The starting design is a 71-residue helical minibinder that rests against an LD-carboxypeptidase C-terminal domain-containing protein from Bacteroidota. Every structure and binding outcome here is a model's prediction, and none comes from an assay.

Target sequence: MPITYPQNTDEAIKNIRDILFGENVSYKFEGHSFNKNGTVNSVVVGGNLSILYSLLGSKSQLNTDGKILFLEDLDEYLYHIDRMMQALKRSGMLENLSGLMIGGMNGMNDNTIPFGKTAEEIIRDVVSEYTYPVAFNIPAGHVNDNLPLLFGEKVNFSVETNQVLIRS

Starting binder sequence: SSFLDRLWKYYDQPEKVVARVRQLKDVFIRQGISKDERRELHRELFDALIARAPEPNPEIDAAKESFLANP

Here is the predicted structure of the unmutated complex.
Amino acid sequence: MPITYPQNTDEAIKNIRDILFGENVSYKFEGHSFNKNGTVNSVVVGGNLSILYSLLGSKSQLNTDGKILFLEDLDEYLYHIDRMMQALKRSGMLENLSGLMIGGMNGMNDNTIPFGKTAEEIIRDVVSEYTYPVAFNIPAGHVNDNLPLLFGEKVNFSVETNQVLIRS
Amino acid sequence: SSFLDRLWKYYDQPEKVVARVRQLKDVFIRQGISKDERRELHRELFDALIARAPEPNPEIDAAKESFLANP
């Protein structure tokens, strides 16, 4: 059952019941020009980029090997996004992914002297050497986003030229 | 598989059940679902989960009551 962005509370409840009790739940998003096409079946992990970055080198560091990694952040400086992505790369967290999902990079701030790239451009450039599927703008709005209900579960992640499909 | 199907896999690990249902509660709240509707959704989910169990699990029963009290 495809999950759409709800227009009202009754629609939100219907979508939630479909997720809770239905089968073959799916999410569909428009493609993004920065996406890397491909299809994988793997467990989704991740969350807030700043939090995952803060755990690097600790016993709580997230194990991303063989996983689909989801990243999002809010109200960060662009130079800090770059620093955090480079740190994840140096730590080995980005090299053995099955796929990468980039959610909202919202409320980004810039310095007086502009960084020169958007958050999405920063991320694209950091992961440019890897061949796994990458999708940006997933999901677009965090207020009505049910995607976190799939974290820790195996999904089919399919990135195509015009669309992205995530199916449980 | 549904959320219920995946939650059932953790039935003998009540702390994981609670963690997953807490994620669900966060989604309910972010979507503006009323307290009464959230309570009913929690009830439906836990009733379905418990109905699958051959025997009662007091920790799951306690989790149900906790989420019904503060949905």

The binder's three helices cover a target helix bearing Ile13, Ile16, Arg17, Leu20 and Phe21, along with a neighbouring stretch from Asn144 to Glu153. Nonpolar binder residues, including Phe3, Leu4, Leu24, Phe28 and Leu45, meet the greasy parts of this surface, with polar and charged contacts around them. Each step modifies the baseline, the best design up to that point, and all substitutions are in the binder.

Tried L45E; binding to the target drops sharply, per model. Leu45, on helix 3, lies against the target's Phe21, and with glutamate there the binder cannot be placed reliably. The likely cost is pressing a charge that prefers water against an aromatic ring. The starting design remains the baseline.

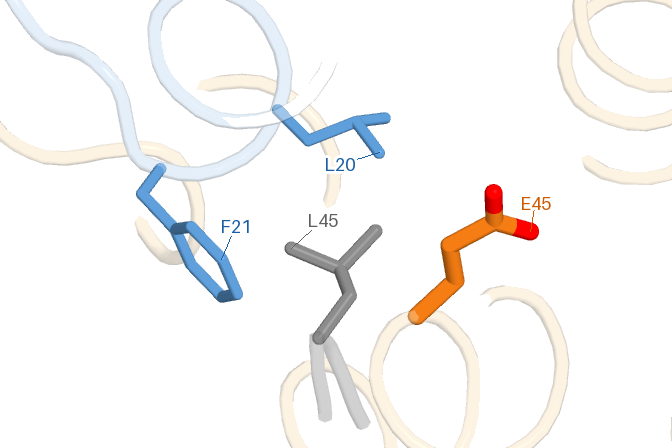
L45E near target Leu20 and Phe21, with the old side chain in gray, the new one in orange and target residues in blue. Dashes in these pictures mark polar contacts in a single prediction; a bond that most other predictions lack is treated as absent in the text.

For the binder in complex with the target, Q31P+E44A is predicted to reduce affinity greatly. Gln31, on helix 2, touches target Ala12 and hydrogen-bonds to Asn146 and the Asn144 backbone. Glu44, on helix 3, forms a salt bridge with target Arg17 and touches Phe21. Neither replacement can supply those polar bonds, and proline may also distort the helix. The variant's position is uncertain, and it is discarded.

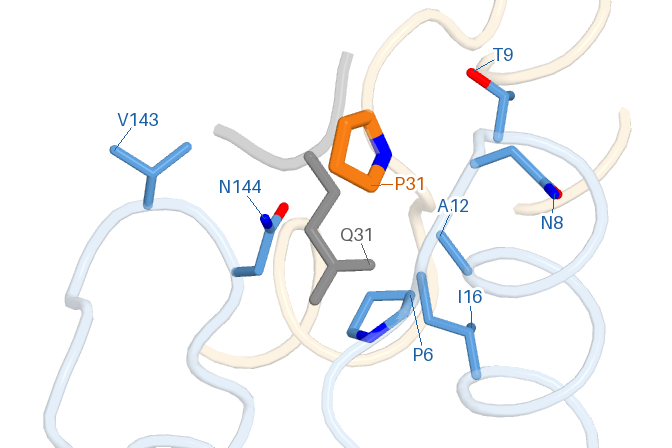
Q31P, laid onto the earlier design's pose, near target Ala12, Ile16 and Asn144.

Introduce F3Q+A48V and what you get is a steep decline in predicted binding. Phe3, on helix 1, nestles against target Ile19, Leu20 and Leu149, while Ala48 on helix 3 only grazes Phe21. The model finds no convincing arrangement for the variant. A polar amide seems a poor match for that hydrophobic patch, although the bulkier valine could contribute. Neither is kept.

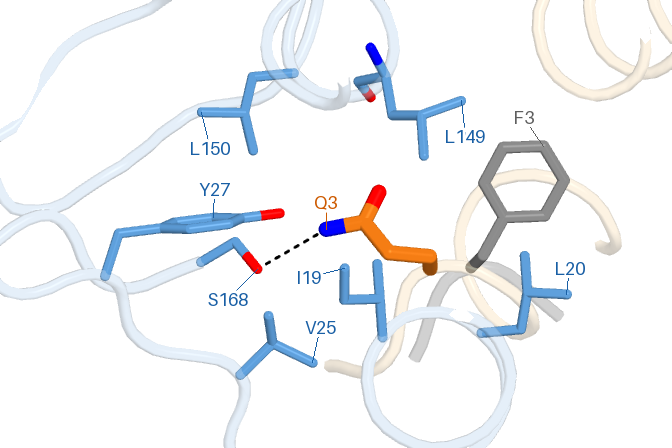
F3Q near target Ile19, Leu20 and Leu149.

Assessed for binding to the target, Q31Y+L45A is predicted to bind less strongly than the baseline. Tyrosine puts a large ring in place of the amide that bonds to target Asn144 and Asn146, and alanine offers much less surface to Phe21. Either could explain the loss, and the modelled complex is too uncertain to tell which. The baseline stands.

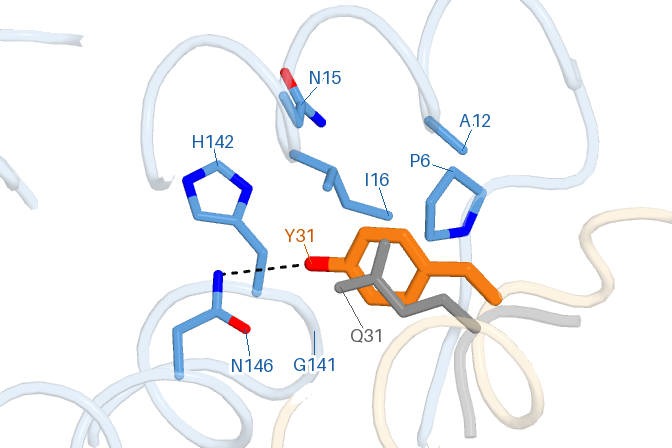
Q31Y near target Ala12, Ile16 and Asn146.

R20Y+L45F on the target: probable impairment. Binder Arg20, on helix 2, hydrogen-bonds to the backbone of target Leu149 and Phe151 and pairs with Glu153. Tyrosine lacks both its charge and its multiple hydrogen-bond donors, while phenylalanine at 45 stays hydrophobic but adds bulk beside Phe21. With no dependable placement, the two effects cannot be separated, and the pair is set aside.

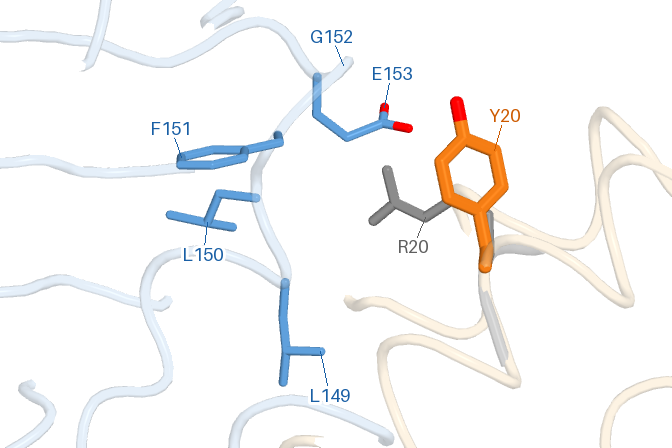
R20Y, laid onto the earlier design's pose, near target Leu149, Phe151 and Glu153.

Q31E+E37L is expected to weaken binding. Glu31 loses the hydrogen bonds of Gln31 and brings a negative charge close to target Asp145. On helix 3, Leu37 keeps the contact with target Ile13 and removes the charge that Glu37 holds near Asp10. Among several shifts elsewhere, binder Ile33 leaves Ile13 and Arg20 loses its salt bridge. The new repulsion at 31 plausibly outweighs any relief at 37, and neither substitution is adopted.

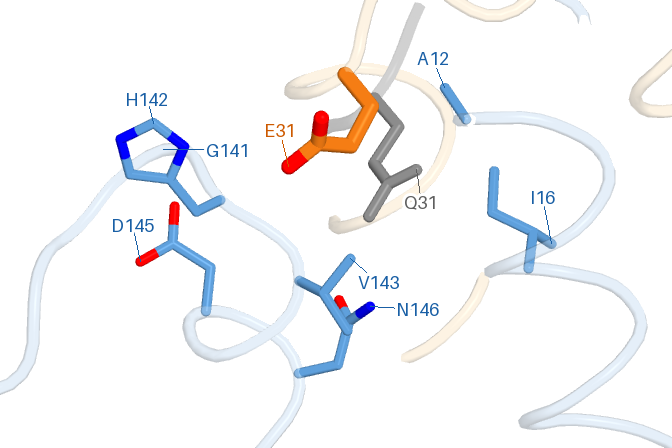
Q31E near target Ala12, Asp145 and Asn146.

Tried R6H+E44W; binding drops, per model. Arg6, on helix 1, forms a salt bridge with target Glu153, as Glu44 does with Arg17. Histidine is shorter and mostly neutral, and tryptophan is bulky and uncharged, so both ion pairs are probably forfeited. The model cannot settle on a binding position, and the baseline is unchanged.

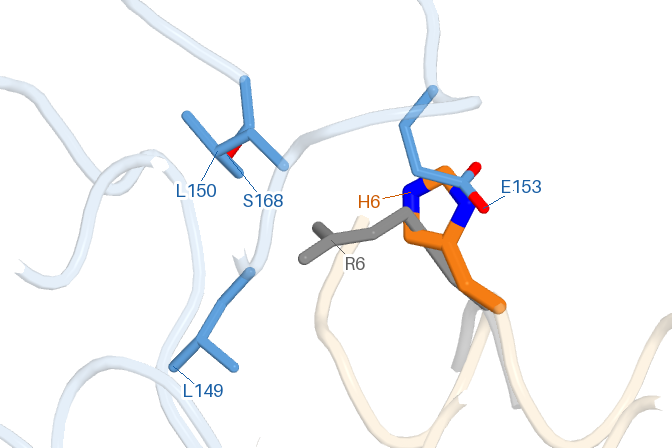
R6H, laid onto the earlier design's pose, near target Leu149 and Glu153.

In complex with the target, R20K+Q23N is predicted to be affinity-neutral. Lys20 keeps the salt bridge to target Glu153 but not arginine's hydrogen bonds to the backbone. Position 23, also on helix 2, only brushes target Leu149 with either amide, and binder Phe3 gains a backbone hydrogen bond to target Leu20. A long, positive side chain appears sufficient at 20 in this setting. With nothing gained overall, the pair is not carried forward.

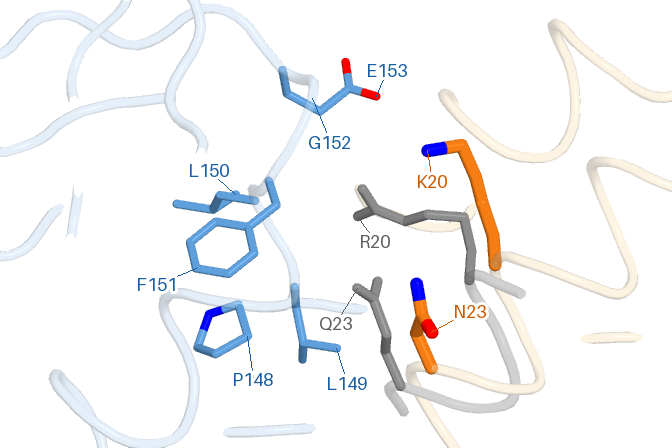
R20K+Q23N near target Pro148, Leu149, Phe151 and Glu153.

Introduce F3I+L45F and the model gives no real shift in binding. Ile3 still lies against target Ile19 and Leu20 but loses Leu149, and its backbone bond moves from Ile19 to Leu20. Phe45 touches target Leu20 as well as Phe21, and binder Phe28 and Leu41 pick up nonpolar contacts. Both sites stay hydrophobic, and gains may offset losses. This tolerance of Phe45 points toward tyrosine as the trouble in R20Y+L45F. The baseline stays.

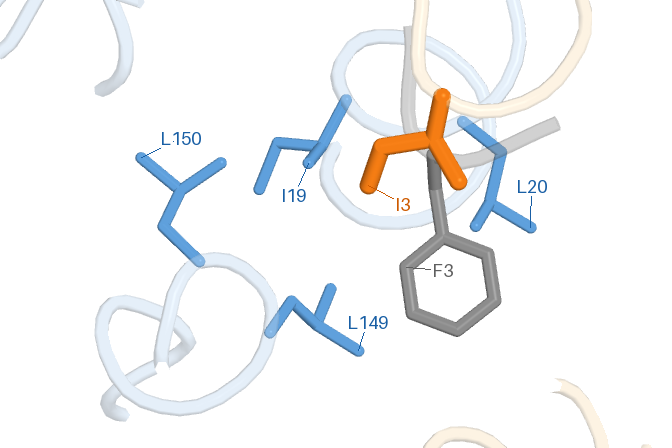
F3I near target Ile19, Leu20 and Leu149.

The Q23D+E37H variant is predicted to bind the target about as strongly as the baseline. Asp23 gives up glutamine's faint contact with target Pro148 and Leu149, while His37 keeps touching Ile13 without a negative charge near Asp10. Binder Arg20 loses its salt bridge, and Arg6 and Arg30 gain bonds to the target backbone. These shifts may cancel, or Asp23 may mask a benefit at 37. Neither substitution is retained.

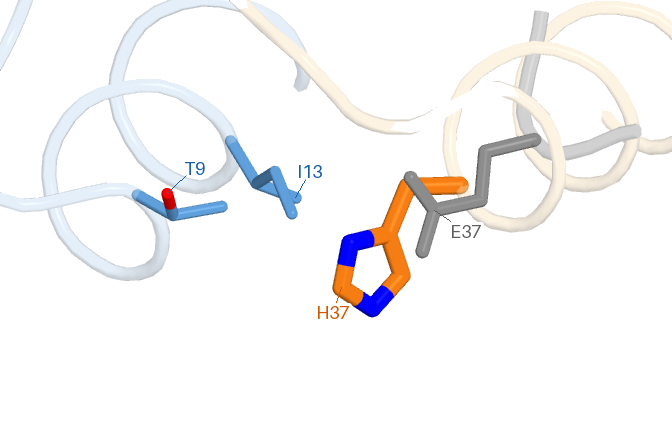
E37H near target Thr9 and Ile13.

F3L+E44N on the target: probable impairment. Leu3 keeps its backbone bond to target Ile19, but of phenylalanine's packing partners only Leu20 remains. Asn44 still reaches target Arg17, with a neutral hydrogen bond in place of the salt bridge, and no longer touches Phe21. Both sites make thinner contact, so either could be responsible, and the variant is dropped.

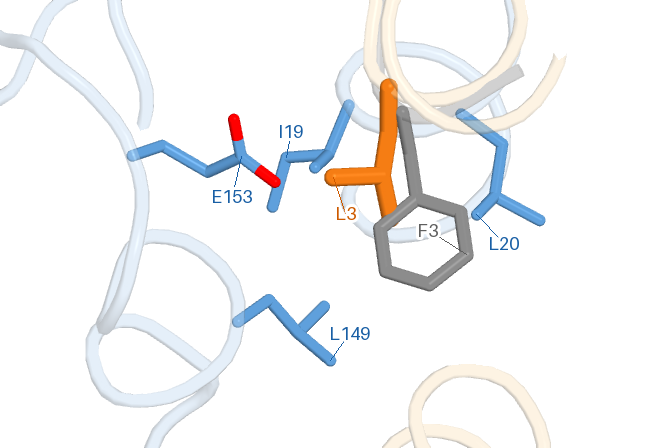
F3L near target Ile19, Leu20 and Leu149.

R20F+R30V is expected to weaken binding. Binder Phe20 makes no lasting contact with the target, while position 30, on helix 2, is marginal near target Val143 and Asn144 before and after. Binder Arg6 takes over the backbone bonds to Leu149 and Phe151, apparently without making up the loss. A nonpolar ring seems ill suited to this polar spot, though removing Arg30's charge near Asp145 may also matter. The baseline holds.

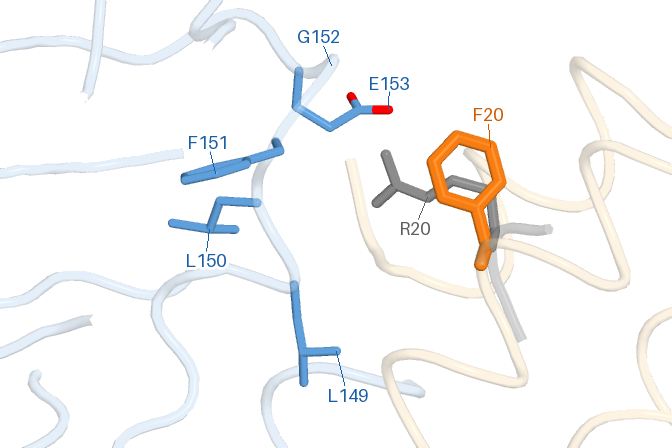
R20F near target Leu149, Phe151 and Glu153.

Tried F3M+R20Q; binding falls, per model. Met3 reaches target Leu20 and Leu149 and makes backbone bonds to Ile19 and Leu20, but no longer packs against Ile19. Gln20 merely skims Phe151, losing arginine's bonds, and binder Leu41 comes away from Arg17. The result fits a preference for positive charge at 20, although methionine may share the cost. Neither goes forward.

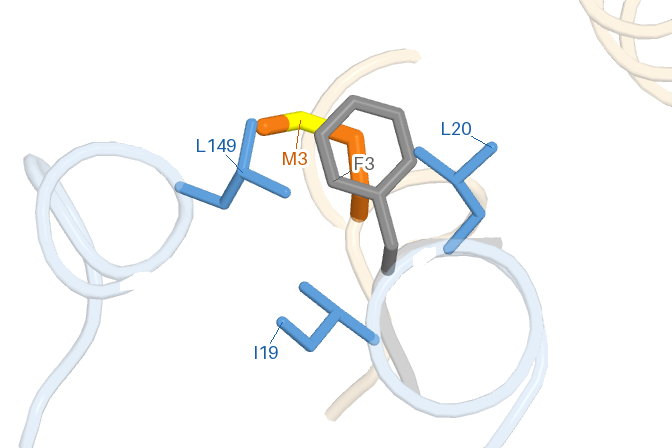
F3M near target Ile19, Leu20 and Leu149.

For the binder in complex with the target, L24Q is predicted to be an affinity-reducing change. Leu24, on helix 2, rests against target Leu20 and Leu149, and with glutamine the binding position becomes unclear. This lone substitution suggests that the site needs a nonpolar side chain, since leucine side chains offer an amide nothing to bond with. Leu24 stays.

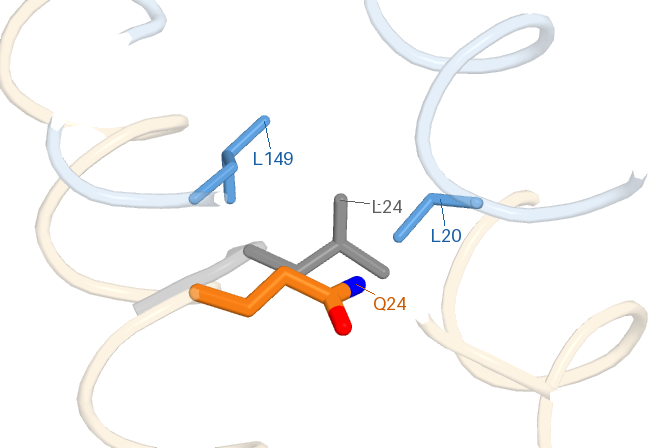
L24Q near target Leu20 and Leu149.

Introduce E37Q and what you get is an improvement in predicted binding. Gln37 keeps the contact with target Ile13 and sheds the negative charge near Asp10. Binder Arg6 gains a backbone bond to Leu149, and Arg20 gains one to Pro148 while losing its Glu153 salt bridge, which therefore looks dispensable. Relief of repulsion is the likely explanation. Leucine and histidine also remove this charge, but their partner substitutions or different shapes may hide the benefit. E37Q joins the baseline.

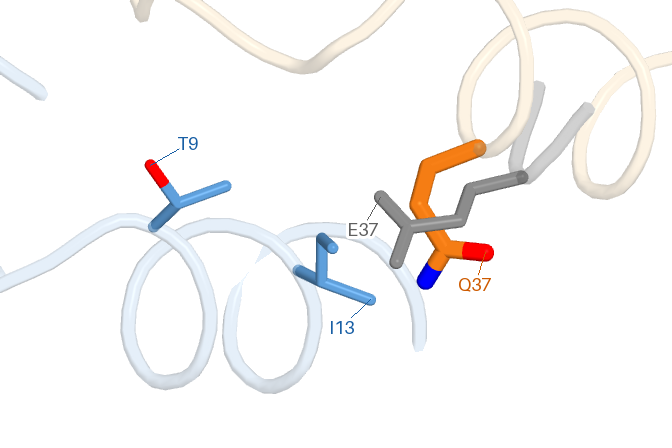
E37Q near target Thr9 and Ile13.

Assessed on that new baseline, F3D is predicted to bind far less strongly. A short, charged side chain replaces the ring that covers target Ile19, Leu20 and Leu149, and the model no longer places the binder with any certainty. Here position 3 is tested alone, supporting the inference from F3Q+A48V that this patch accommodates polar groups poorly. Phe3 is retained.

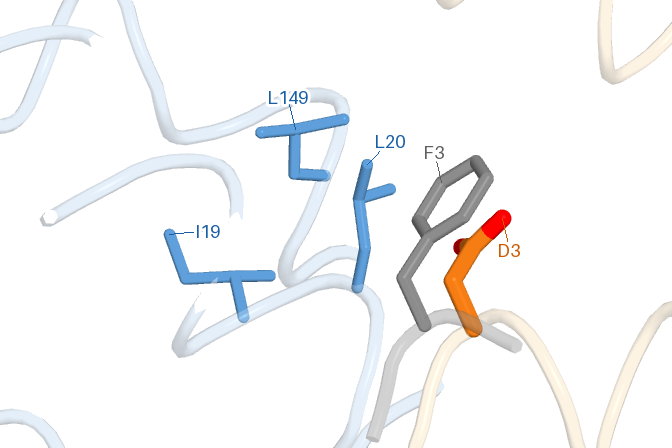
F3D near target Ile19, Leu20 and Leu149.

W8Q+F28L on the target: probable improvement. Position 8, on helix 1, has no persistent target contact as either residue. Leu28, on helix 2, sits against target Ile16 just as phenylalanine does, and binder Arg20 loses its bond to Pro148. The contacts do not explain the gain, and neither substitution can be credited alone. Both join the baseline.

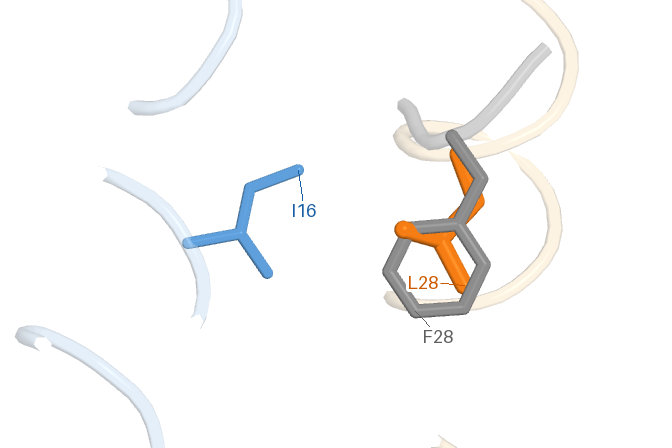
F28L near target Ile16.

The best design overall is W8Q+F28L+E37Q. It is predicted to bind far better than the starting design, and its interface is modelled with confidence.

Final binder sequence: SSFLDRLQKYYDQPEKVVARVRQLKDVLIRQGISKDQRRELHRELFDALIARAPEPNPEIDAAKESFLANP

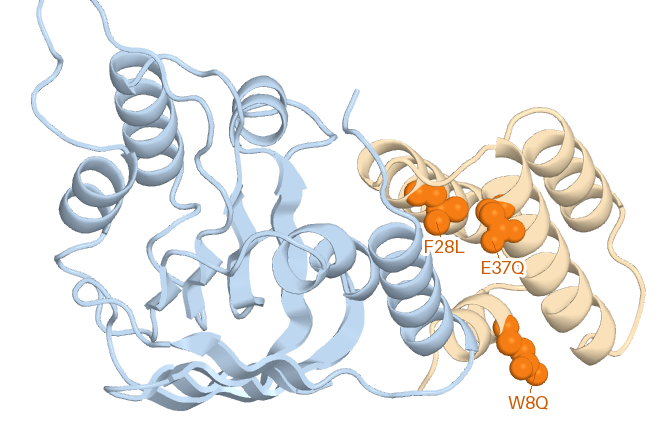
The whole final complex, with the target in pale blue, the binder in pale orange and the side chains that differ from the start as orange spheres.

The predictions favor a binder that covers this target's hydrophobic surface with nonpolar side chains. Binder Phe3 and Leu24 cover target Leu20 and Leu149, Leu4 and Leu45 meet Phe21, and Leu28 meets Ile16. The clearest evidence is at binder positions 3, 24 and 45, where a single charged or polar replacement lowers predicted binding. Isoleucine at 3 and phenylalanine at 45 are tolerated together, but hydrophobicity alone is no guarantee, since variants with leucine or methionine at 3, or alanine at 45, fare worse.

Around that core, the predictions favor matching the target's polar groups, though most of this evidence comes from paired substitutions. Binder Arg6 pairs with target Glu153, and Glu44 with Arg17. Position 20 does best with arginine or lysine near the target's Phe151 backbone and Glu153, and position 31 with a glutamine that can bond to Asn146. At 37, neutral glutamine is favored over glutamate. The things to avoid are polar side chains on the hydrophobic patch, aromatic rings at binder position 20, loss of the charges at 6 and 44, and acidic residues beside target Asp10 or Asp145.